Redesigning a minibinder against a DUF2480 family protein

Our target is a DUF2480 family protein from Flavobacteriales, and these are the two chains we work with.

Target sequence: MIENKIAKSGLETIDVGVFYDSTQKNSIDIKNWLFQEMIIKEKDFKQHLEEHDWSQYENTYVCYYSSVDAIIPNWAWLMIANKLQGNCKRYYNGTPEQFNEILFSEHIQAFDTSPFDSKRVLIKGCGDKEIPSSAFSMLAERLFPTVKSLMFGEACSNVPIYKQKKS

Starting binder sequence: MTEYERILQMFDDFEEMKKRQAERELRRIERDADGGNRRRLIEEALRRHEELMARIARARRIYIAEN

Modelled complex:
């Protein structure tokens, strides 16, 4: 009887960490291909692209970006994309942090919330994963129309967020 | 236009872009900063800009010496 109180209460727990995409990730910071970390020398840049081992990215996600504030022409970004095409699972022109947010958004938007209809739901985050704060809000947005209540934290130490009104 | 001339123009363009960004930052600070922090924020922005201008000048000299 006591061990069934949580199951009978209709409490469901969602760890936001389950939305983390565990696919191996790589990144290319192009600052090392810039002259003085400021400009592209076209011939040097093209030589870097030809010498780079693109096959190392097989079956991974690759972000490519500049960590320095430089004028990077669009053709340079497109040449990198061309090299990545067919050499990795997915590529993204942006920082790893930006890409992580996109991946969480995609997984949360695909999530089937119907099992949580009229349930009391507890949301928590796994401390060993890079979970952007936006992921919590995205998940809550999906749940608000469906759940009886929403809490954040652990079952015995939580913060109430939402409670459905009685009609 | 030769590659040498194009690269020198790219340094000019980068320098001009950064000068405009610095001017906008200074105007934003003067408009929006808390009076207690305004002077400090302006001084920090000017210091960063001077350091960047020195870096650009050095990079231009290196390029010229190599070509």
């Amino acid at each position: 009887m006591i061990e069934n109180k949580i199951a009978k209460s209709g409490l469901e727990t969602i760890d936001v960490g389950v939305f983390y995409d565990s696919t191996q990730k790589n990144s290319i910071d192009i600052k090392n291909w810039l002259f003085q970390e400021m400009i592209i020398k076209e011939k040097d840049f093209k030589q870097h692209l030809e010498e780079h081992d693109w096959s190392q990215y097989e079956n991974t996600y690759v972000c490519y970006y500049s960590s320095v504030d430089a004028i990077i022409p669009n053709w340079a970004w497109l040449m990198i994309a061309n090299k990545l095409q067919g050499n990795c699972k997915r590529y993204y022109n942006g920082t790893p942090e930006q890409f992580n947010e996109i991946l969480f958004s995609e997984h949360i938007q695909a999530f089937d919330t119907s099992p949580f209809d009229s349930k009391r739901v507890l949301i928590k985050g796994c401390g060993d994963k890079e979970i952007p704060s936006s992921a919590f809000s995205m998940l809550a947005e999906r749940l608000f129309p469906t759940v009886k209540s929403l809490m954040f934290g652990e079952a015995c130490s939580n913060v109430p967020i939402y409670k459905q009104k009685k009609s | 236009m030769t590659e040498y001339e194009r690269i020198l123009q790219m340094f000019d363009d980068f320098e001009e872009m950064k000068k405009r960004q610095a001017e906008r930052e200074l105007r934003r600070i003067e408009r929006d900063a808390d009076g207690g922090n305004r002077r400090r924020l302006i001084e920090e922005a000017l210091r960063r800009h001077e350091e960047l201008m020195a870096r650009i000048a050095r990079a231009r000299r290196i390029y010229i010496a190599e070509n």

Nobody has made or tested any of the binders I am about to show; the structures are models, and every effect on binding is a prediction.

The first candidate carries M10A, in the first helix of the binder, with the starting design as its template. Computed binding goes up. The binder's M10 lies against I39 of the target, and the much smaller A10 still touches it. Around it, the binder's M17 now packs against the target's D69, and K18 gains a hydrogen bond to the backbone of D69, while I7 loses its contact with I39. Perhaps the shorter side chain lets its neighbors settle closer. M10A is carried forward and becomes the template.

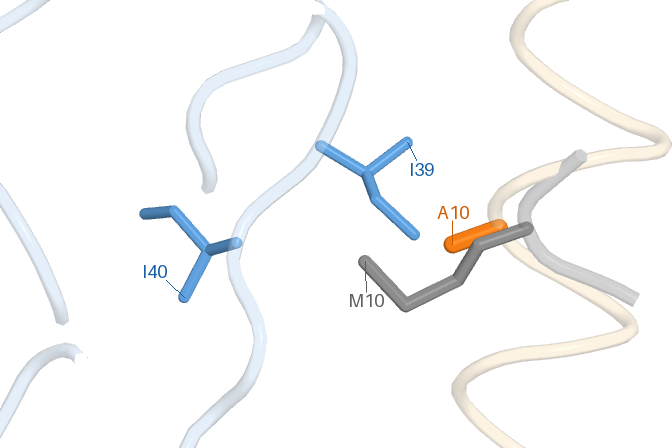
M10A in close-up, with the old side chain gray, the new one orange, and the target's I39 and I40 blue. The close-ups each come from a single predicted structure, whose polar contacts are dashed; some don't hold up in repeat predictions, and the text doesn't count them.

Now we move to the binder's second helix, with the substitution I62N. This one is predicted to weaken binding. In the template, I62 rests on the target's F35, a greasy side chain against an aromatic ring. N62 loses that and makes only slight contact with Q36. The likely reason is polarity: asparagine gives up nonpolar contact and finds no clear hydrogen bond in return. The template stays as it was.

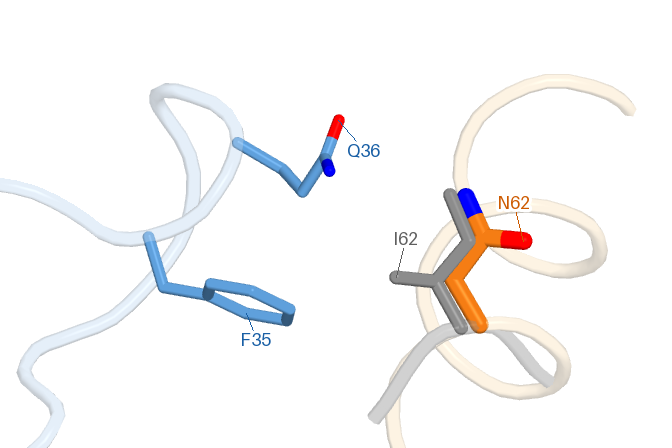
I62N in close-up, with the target's F35 and Q36.

The next candidate changes two residues of the first helix together, F11Y/F14A. The modelled interface deteriorates badly, so much that the binder no longer settles into a placement we can trust, and the new contacts can't be read. In the template, F11 packs against the target's F35 and I39, and F14 against M38 and A70. Tyrosine adds a polar hydroxyl and alanine removes a whole ring, so either could plausibly hurt. The pair can't tell us which does. We keep the template.

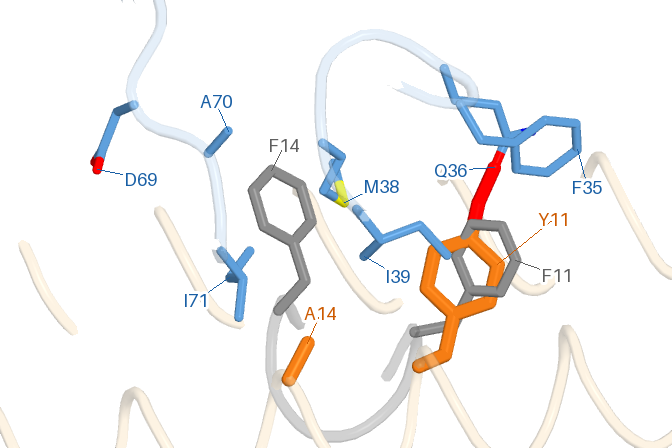
F11Y/F14A in close-up, with the target's F35, Q36, M38, I39, D69, A70 and I71.

Away from the helices, G35P sits in the loop of the binder. Computed binding hardly moves. Neither the glycine nor the proline makes a lasting contact with the target, which fits the small effect. Proline is much the stiffer residue, and the model seems to tolerate it here. With no clear gain, the template is unchanged.

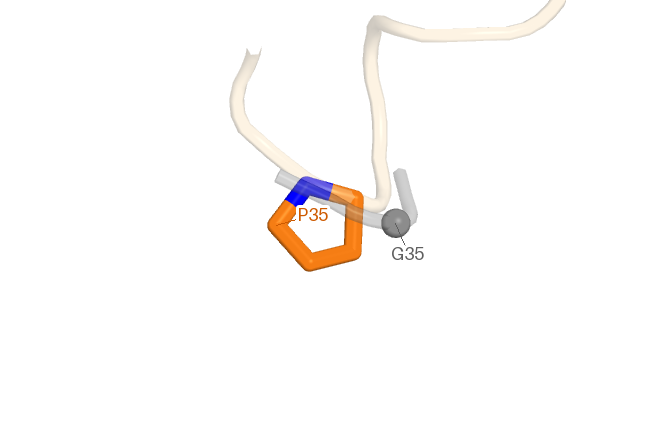
G35P in close-up, where no target residue is close enough to be drawn.

Another pair follows, one substitution in each helix: F11M/A59S. It is expected to be a weaker binder. The odd thing is how little the direct contacts change. M11 still packs on the target's F35 and I39, as F11 does, and S59 still touches Q36 and M38, as A59 does. Nearby, F14 picks up I71, but K18 loses its hydrogen bond to the backbone of D69. Serine does bring a hydroxyl up against the nonpolar M38, which may cost something, but the two changes aren't separated. The template holds.

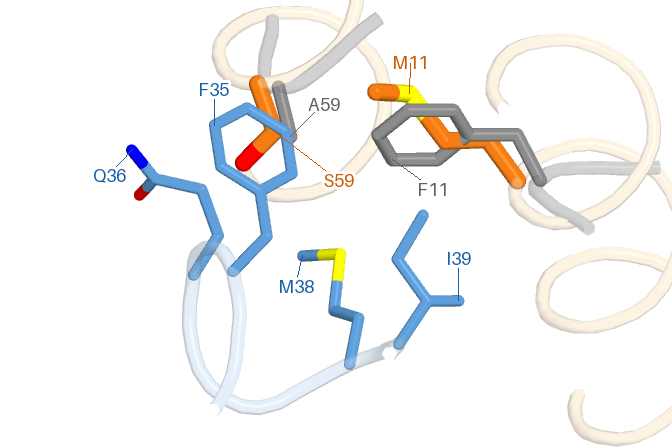
F11M/A59S in close-up, with the target's F35, Q36, M38 and I39.

I7L/E66Q again touches both helices, near the target's K41. The result is a predicted loss. L7 keeps the contact that I7 has with K41 and adds I39, so that side looks no poorer. At the other position, E66 forms a salt bridge with K41, and Q66, which has no charge, manages only a hydrogen bond. Losing that charge pairing is a reasonable suspect, though the pair leaves it unproven. The template is kept.

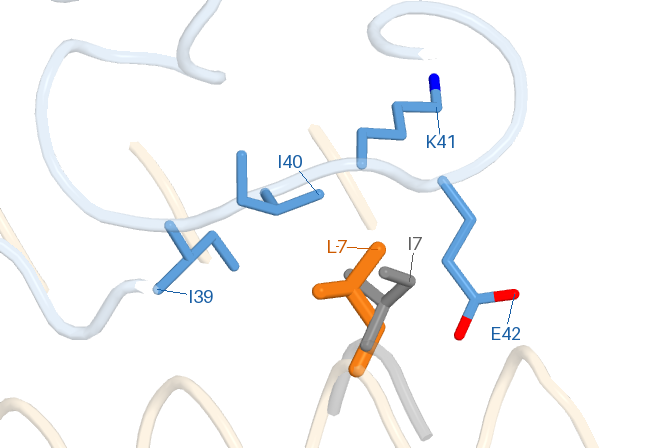
I7L in close-up, with the target's I39, I40, K41 and E42.

Here is a very quiet substitution, I56L in the second helix, which only moves a branch point along the side chain. Even so, it is predicted to weaken binding. I56 packs on the target's M38, and so does L56. What goes missing is next door, where the binder's A59 loses its own contact with M38. The altered shape may disturb that packing, but the contacts give only a thin explanation. We stay with the template.

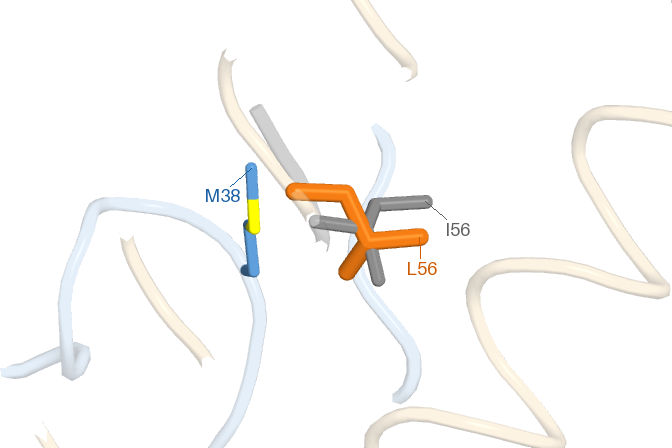
I56L in close-up, with the target's M38.

One turn further along that helix we try A59L. The modelled interface gets worse. L59 touches the same target residues as A59, Q36 and M38, and the binder's R55 even gains a hydrogen bond to Q36. But Y63 lets go of both F35 and K41, and K18 loses its hydrogen bond to the backbone of D69. My reading is that leucine is too bulky here and pushes good neighbors away. The template is not replaced.

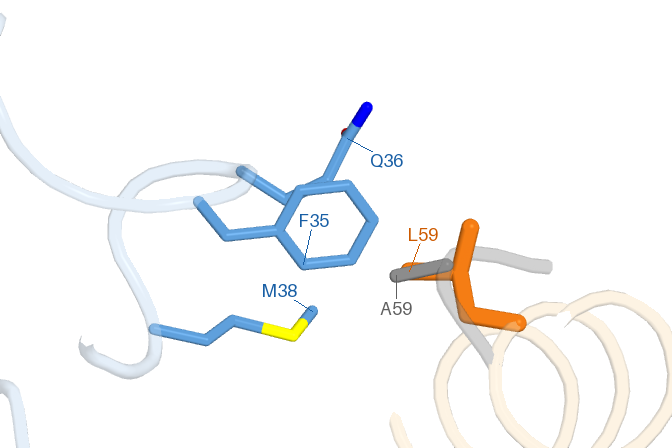
A59L in close-up, with the target's F35, Q36 and M38.

Back in the first helix, K18E reverses a charge. Computed binding drops sharply. K18 is the template's partner for the target's D69: it packs on it, forms a salt bridge with it and hydrogen-bonds to its backbone. E18 keeps none of this, and the binder's M17 and Q21 lose their contacts with D69 as well. Two negative charges should repel each other, which is probably the heart of it. New contacts by E3, I7 and F14 don't make up for the damage. The template remains.

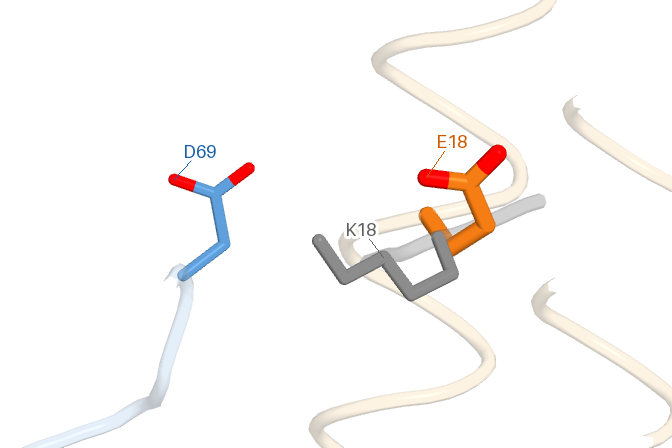
K18E in close-up, with the target's D69.

Q21L is close by, on the same helix and facing the same aspartate. It is expected to be a weaker binder. Q21 hydrogen-bonds to the target's D69, whereas L21 only grazes it. Leucine's side chain can't form hydrogen bonds, so it probably offers little to a charged residue. The template goes on unchanged.

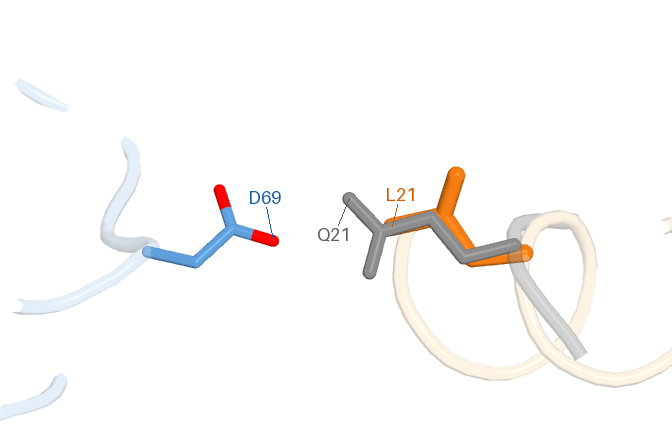
Q21L in close-up, with the target's D69.

What about a larger aromatic at a buried spot? The candidate is F14W, in the first helix. Predicted binding falls steeply, and the model finds no placement worth trusting. F14 packs on the target's M38 and A70 in the template. Tryptophan is nonpolar and aromatic too, so size is the natural suspect: the pocket may simply lack room for it. Without a reliable pose, that stays a guess. We return to the template.

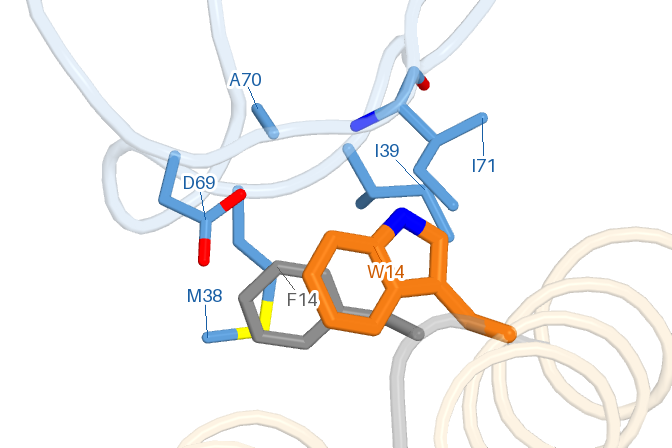
F14W in close-up, with the target's M38, I39, D69, A70 and I71.

R58E is another charge reversal, this time in the second helix. The predicted effect is close to nil. R58 only brushes the target's Q36, and E58 has no lasting contact at all. Where a side chain does so little, even flipping its charge seems to matter little. The template stays.

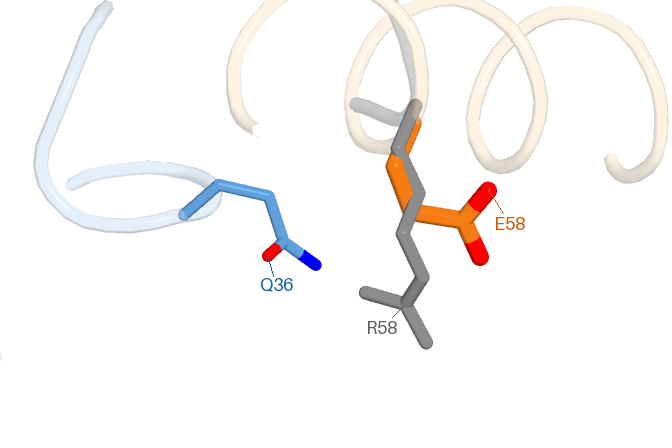
R58E in close-up, with the target's Q36.

Three residues back along the helix is R55I. Computed binding goes down. R55 lies along the target's M38, but I55 hardly reaches it, and K18 on the other helix loses its hydrogen bond to the backbone of D69. Isoleucine is greasy enough for a methionine, so the trouble may be that it is too short. This candidate is set aside.

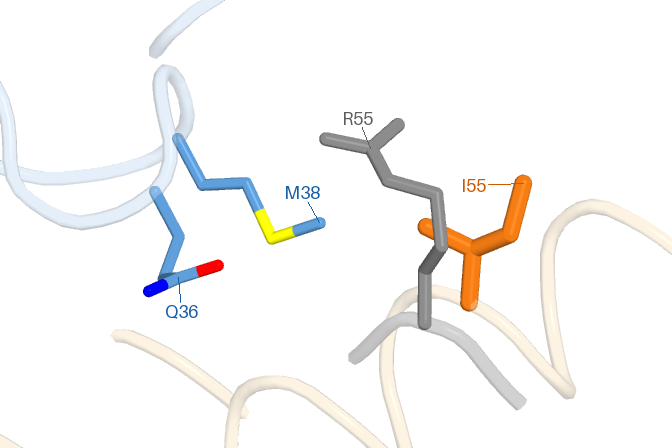
R55I in close-up, with the target's Q36 and M38.

F14R puts a positive charge into the first helix, within reach of the target's D69. The outcome is a large predicted loss. And yet R14 does find D69, with a salt bridge and a hydrogen bond to its backbone, and it packs on I71. What it gives up is the contact with M38 and A70. The binder's E3 also trades its salt bridge with K43 for contacts with E42. It seems the new charge pairing can't repay the lost nonpolar packing. The template survives.

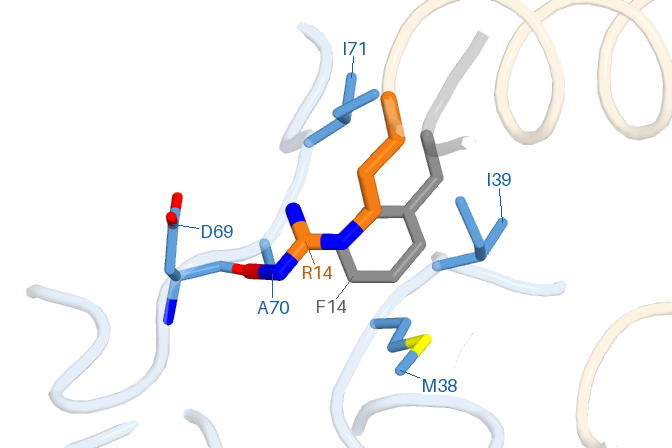
F14R in close-up, with the target's M38, I39, D69, A70 and I71.

At the neighboring aromatic we have F11W. It is predicted to weaken binding. W11 holds on to the target's F35 and I39 and adds M38, so by itself it looks well placed. Its neighbors do less well: A10 loses I39, and A59 loses M38. The bigger ring may be crowding them out. Again we keep the template.

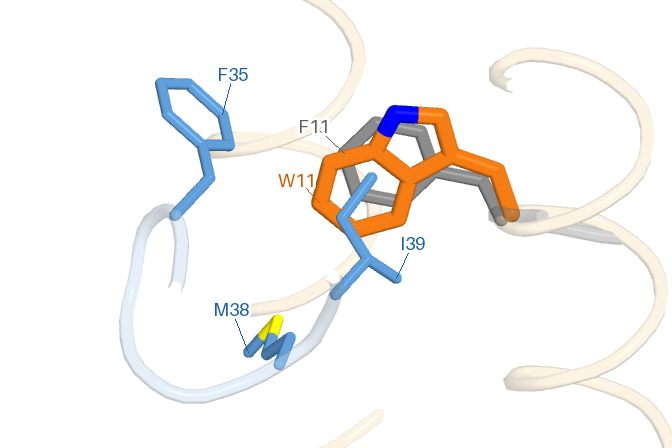
F11W in close-up, with the target's F35, M38 and I39.

The next candidate combines F11M/E16P, both in the first helix. The modelled interface improves. M11 still packs on the target's I39, and it exchanges F35 for I71. I7 regains I39, and A10 reaches I71. E3 swaps its salt bridge with K43 for a hydrogen bond to the backbone of E42, while R6 loses a salt bridge with E42. Residue 16 has no lasting contact before or after, and proline is usually a poor fit inside a helix, so its part is unclear. A flexible methionine may suit this nonpolar patch, but the credit belongs to the pair. Both changes go into the template.

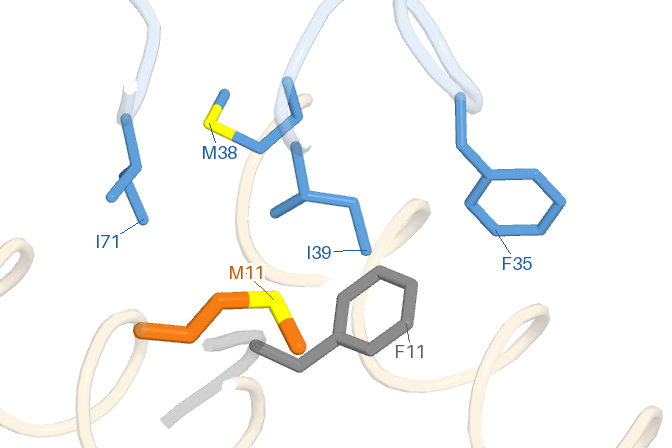
F11M in close-up, with the target's F35, M38, I39 and I71.

On this new template, I56L comes back. This time it is predicted to strengthen binding. L56 packs on the target's M38, just as I56 does, and the only change nearby is that A10 loses I71. So the contacts don't explain the gain. What we can say is that the same substitution is read differently in a different setting, here with M11 and P16 in place. I56L is carried forward.

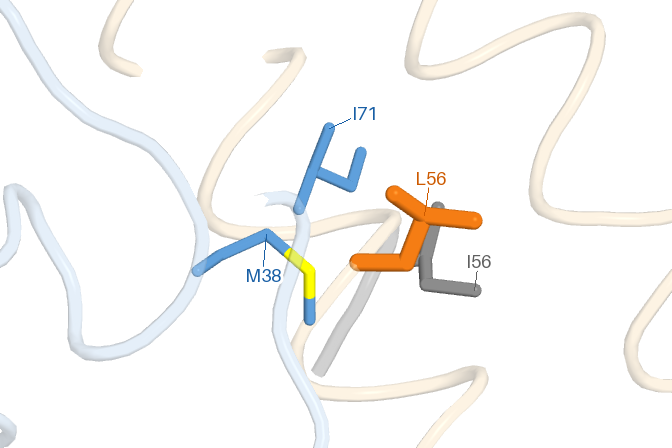
I56L in close-up, with the target's M38 and I71.

K18N/L52H changes one residue in each helix, and both of them face the target's D69. Computed binding collapses, with no dependable placement left. In the template, K18 packs on D69 and forms a salt bridge with it, and L52 packs on D69 too. Asparagine has no charge to pair with the aspartate, which fits what K18E shows. L52H has not been tried alone, so its share is unknown. The template stands.

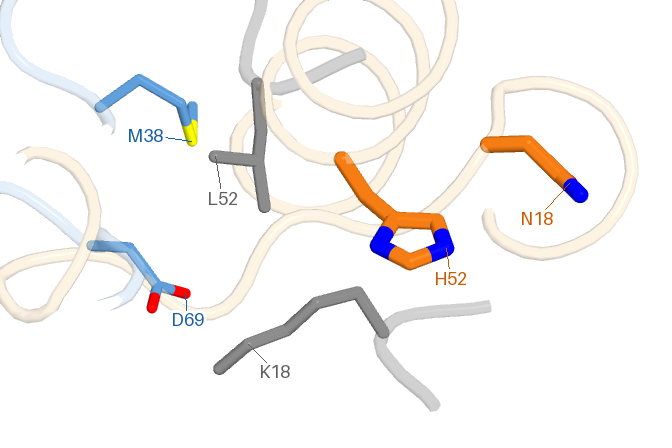
K18N/L52H in close-up, with the variant laid onto the earlier design's pose and the target's M38 and D69.

F14N/R55K also spans the two helices. It is expected to be a far weaker binder, and once more the model can't place it reliably. F14 now packs on the target's M38, D69, A70 and I71, while R55 packs on M38 and hydrogen-bonds to the backbone of E37 and D69. Asparagine is small and polar, a poor stand-in for a ring among nonpolar side chains. Lysine keeps the positive charge of arginine, but its own effect isn't isolated. The template is unchanged.

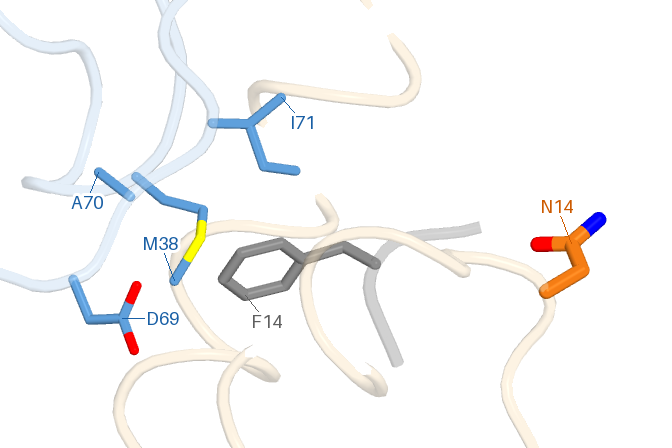
F14N in close-up, with the variant laid onto the earlier design's pose and the target's M38, D69, A70 and I71.

That leaves the template with M10A, F11M, E16P and I56L as the overall best, a large predicted gain over the starting design.

Final binder sequence: MTEYERILQAMDDFEPMKKRQAERELRRIERDADGGNRRRLIEEALRRHEELMARLARARRIYIAEN

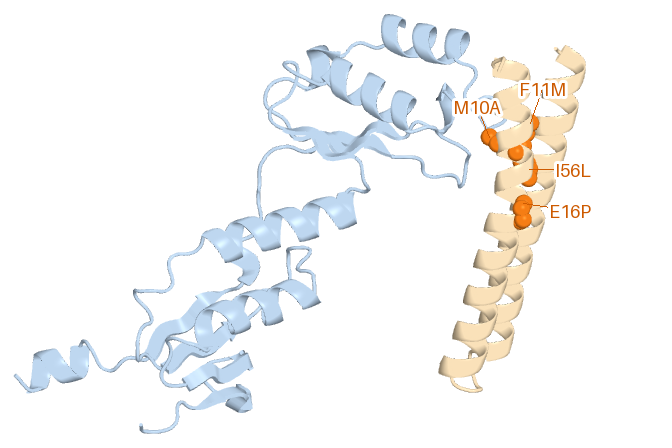
The whole final complex, with the target pale blue, the binder pale orange, and the side chains that differ from the start as orange spheres.

So what does this target want from a binder? The predictions favor a nonpolar core with charges placed around it. At the center is F14, set against the target's M38, D69, A70 and I71. Keep phenylalanine there: tryptophan and arginine each cost a great deal, and the pairs containing alanine or asparagine fare just as badly. Position 11 wants a nonpolar side chain that fits around I39. Methionine does well alongside E16P but not alongside A59S, and tryptophan looks too big.

On the second helix, residue 62 should be nonpolar to meet F35, and residue 59 should stay small beside Q36 and M38. Leucine is too much there, and serine is doubtful. Position 56 takes isoleucine or leucine against M38, and which is better depends on the rest of the design. At position 10, alanine is favored over methionine.

Then come the charges. D69 calls for a positive residue at position 18, and a negative one there is the thing to avoid. Q21 helps with a hydrogen bond in the early template. R55 is worth keeping for its reach to M38 and its hydrogen bonds, since isoleucine falls short. Near K41, a negative residue at position 66 makes sense, although its replacement was tried only as part of a pair. Positions 35 and 58, which scarcely meet the target, look free to vary. Above all, the predictions advise against trading the nonpolar packing at the center for a new charge, even one that finds a partner.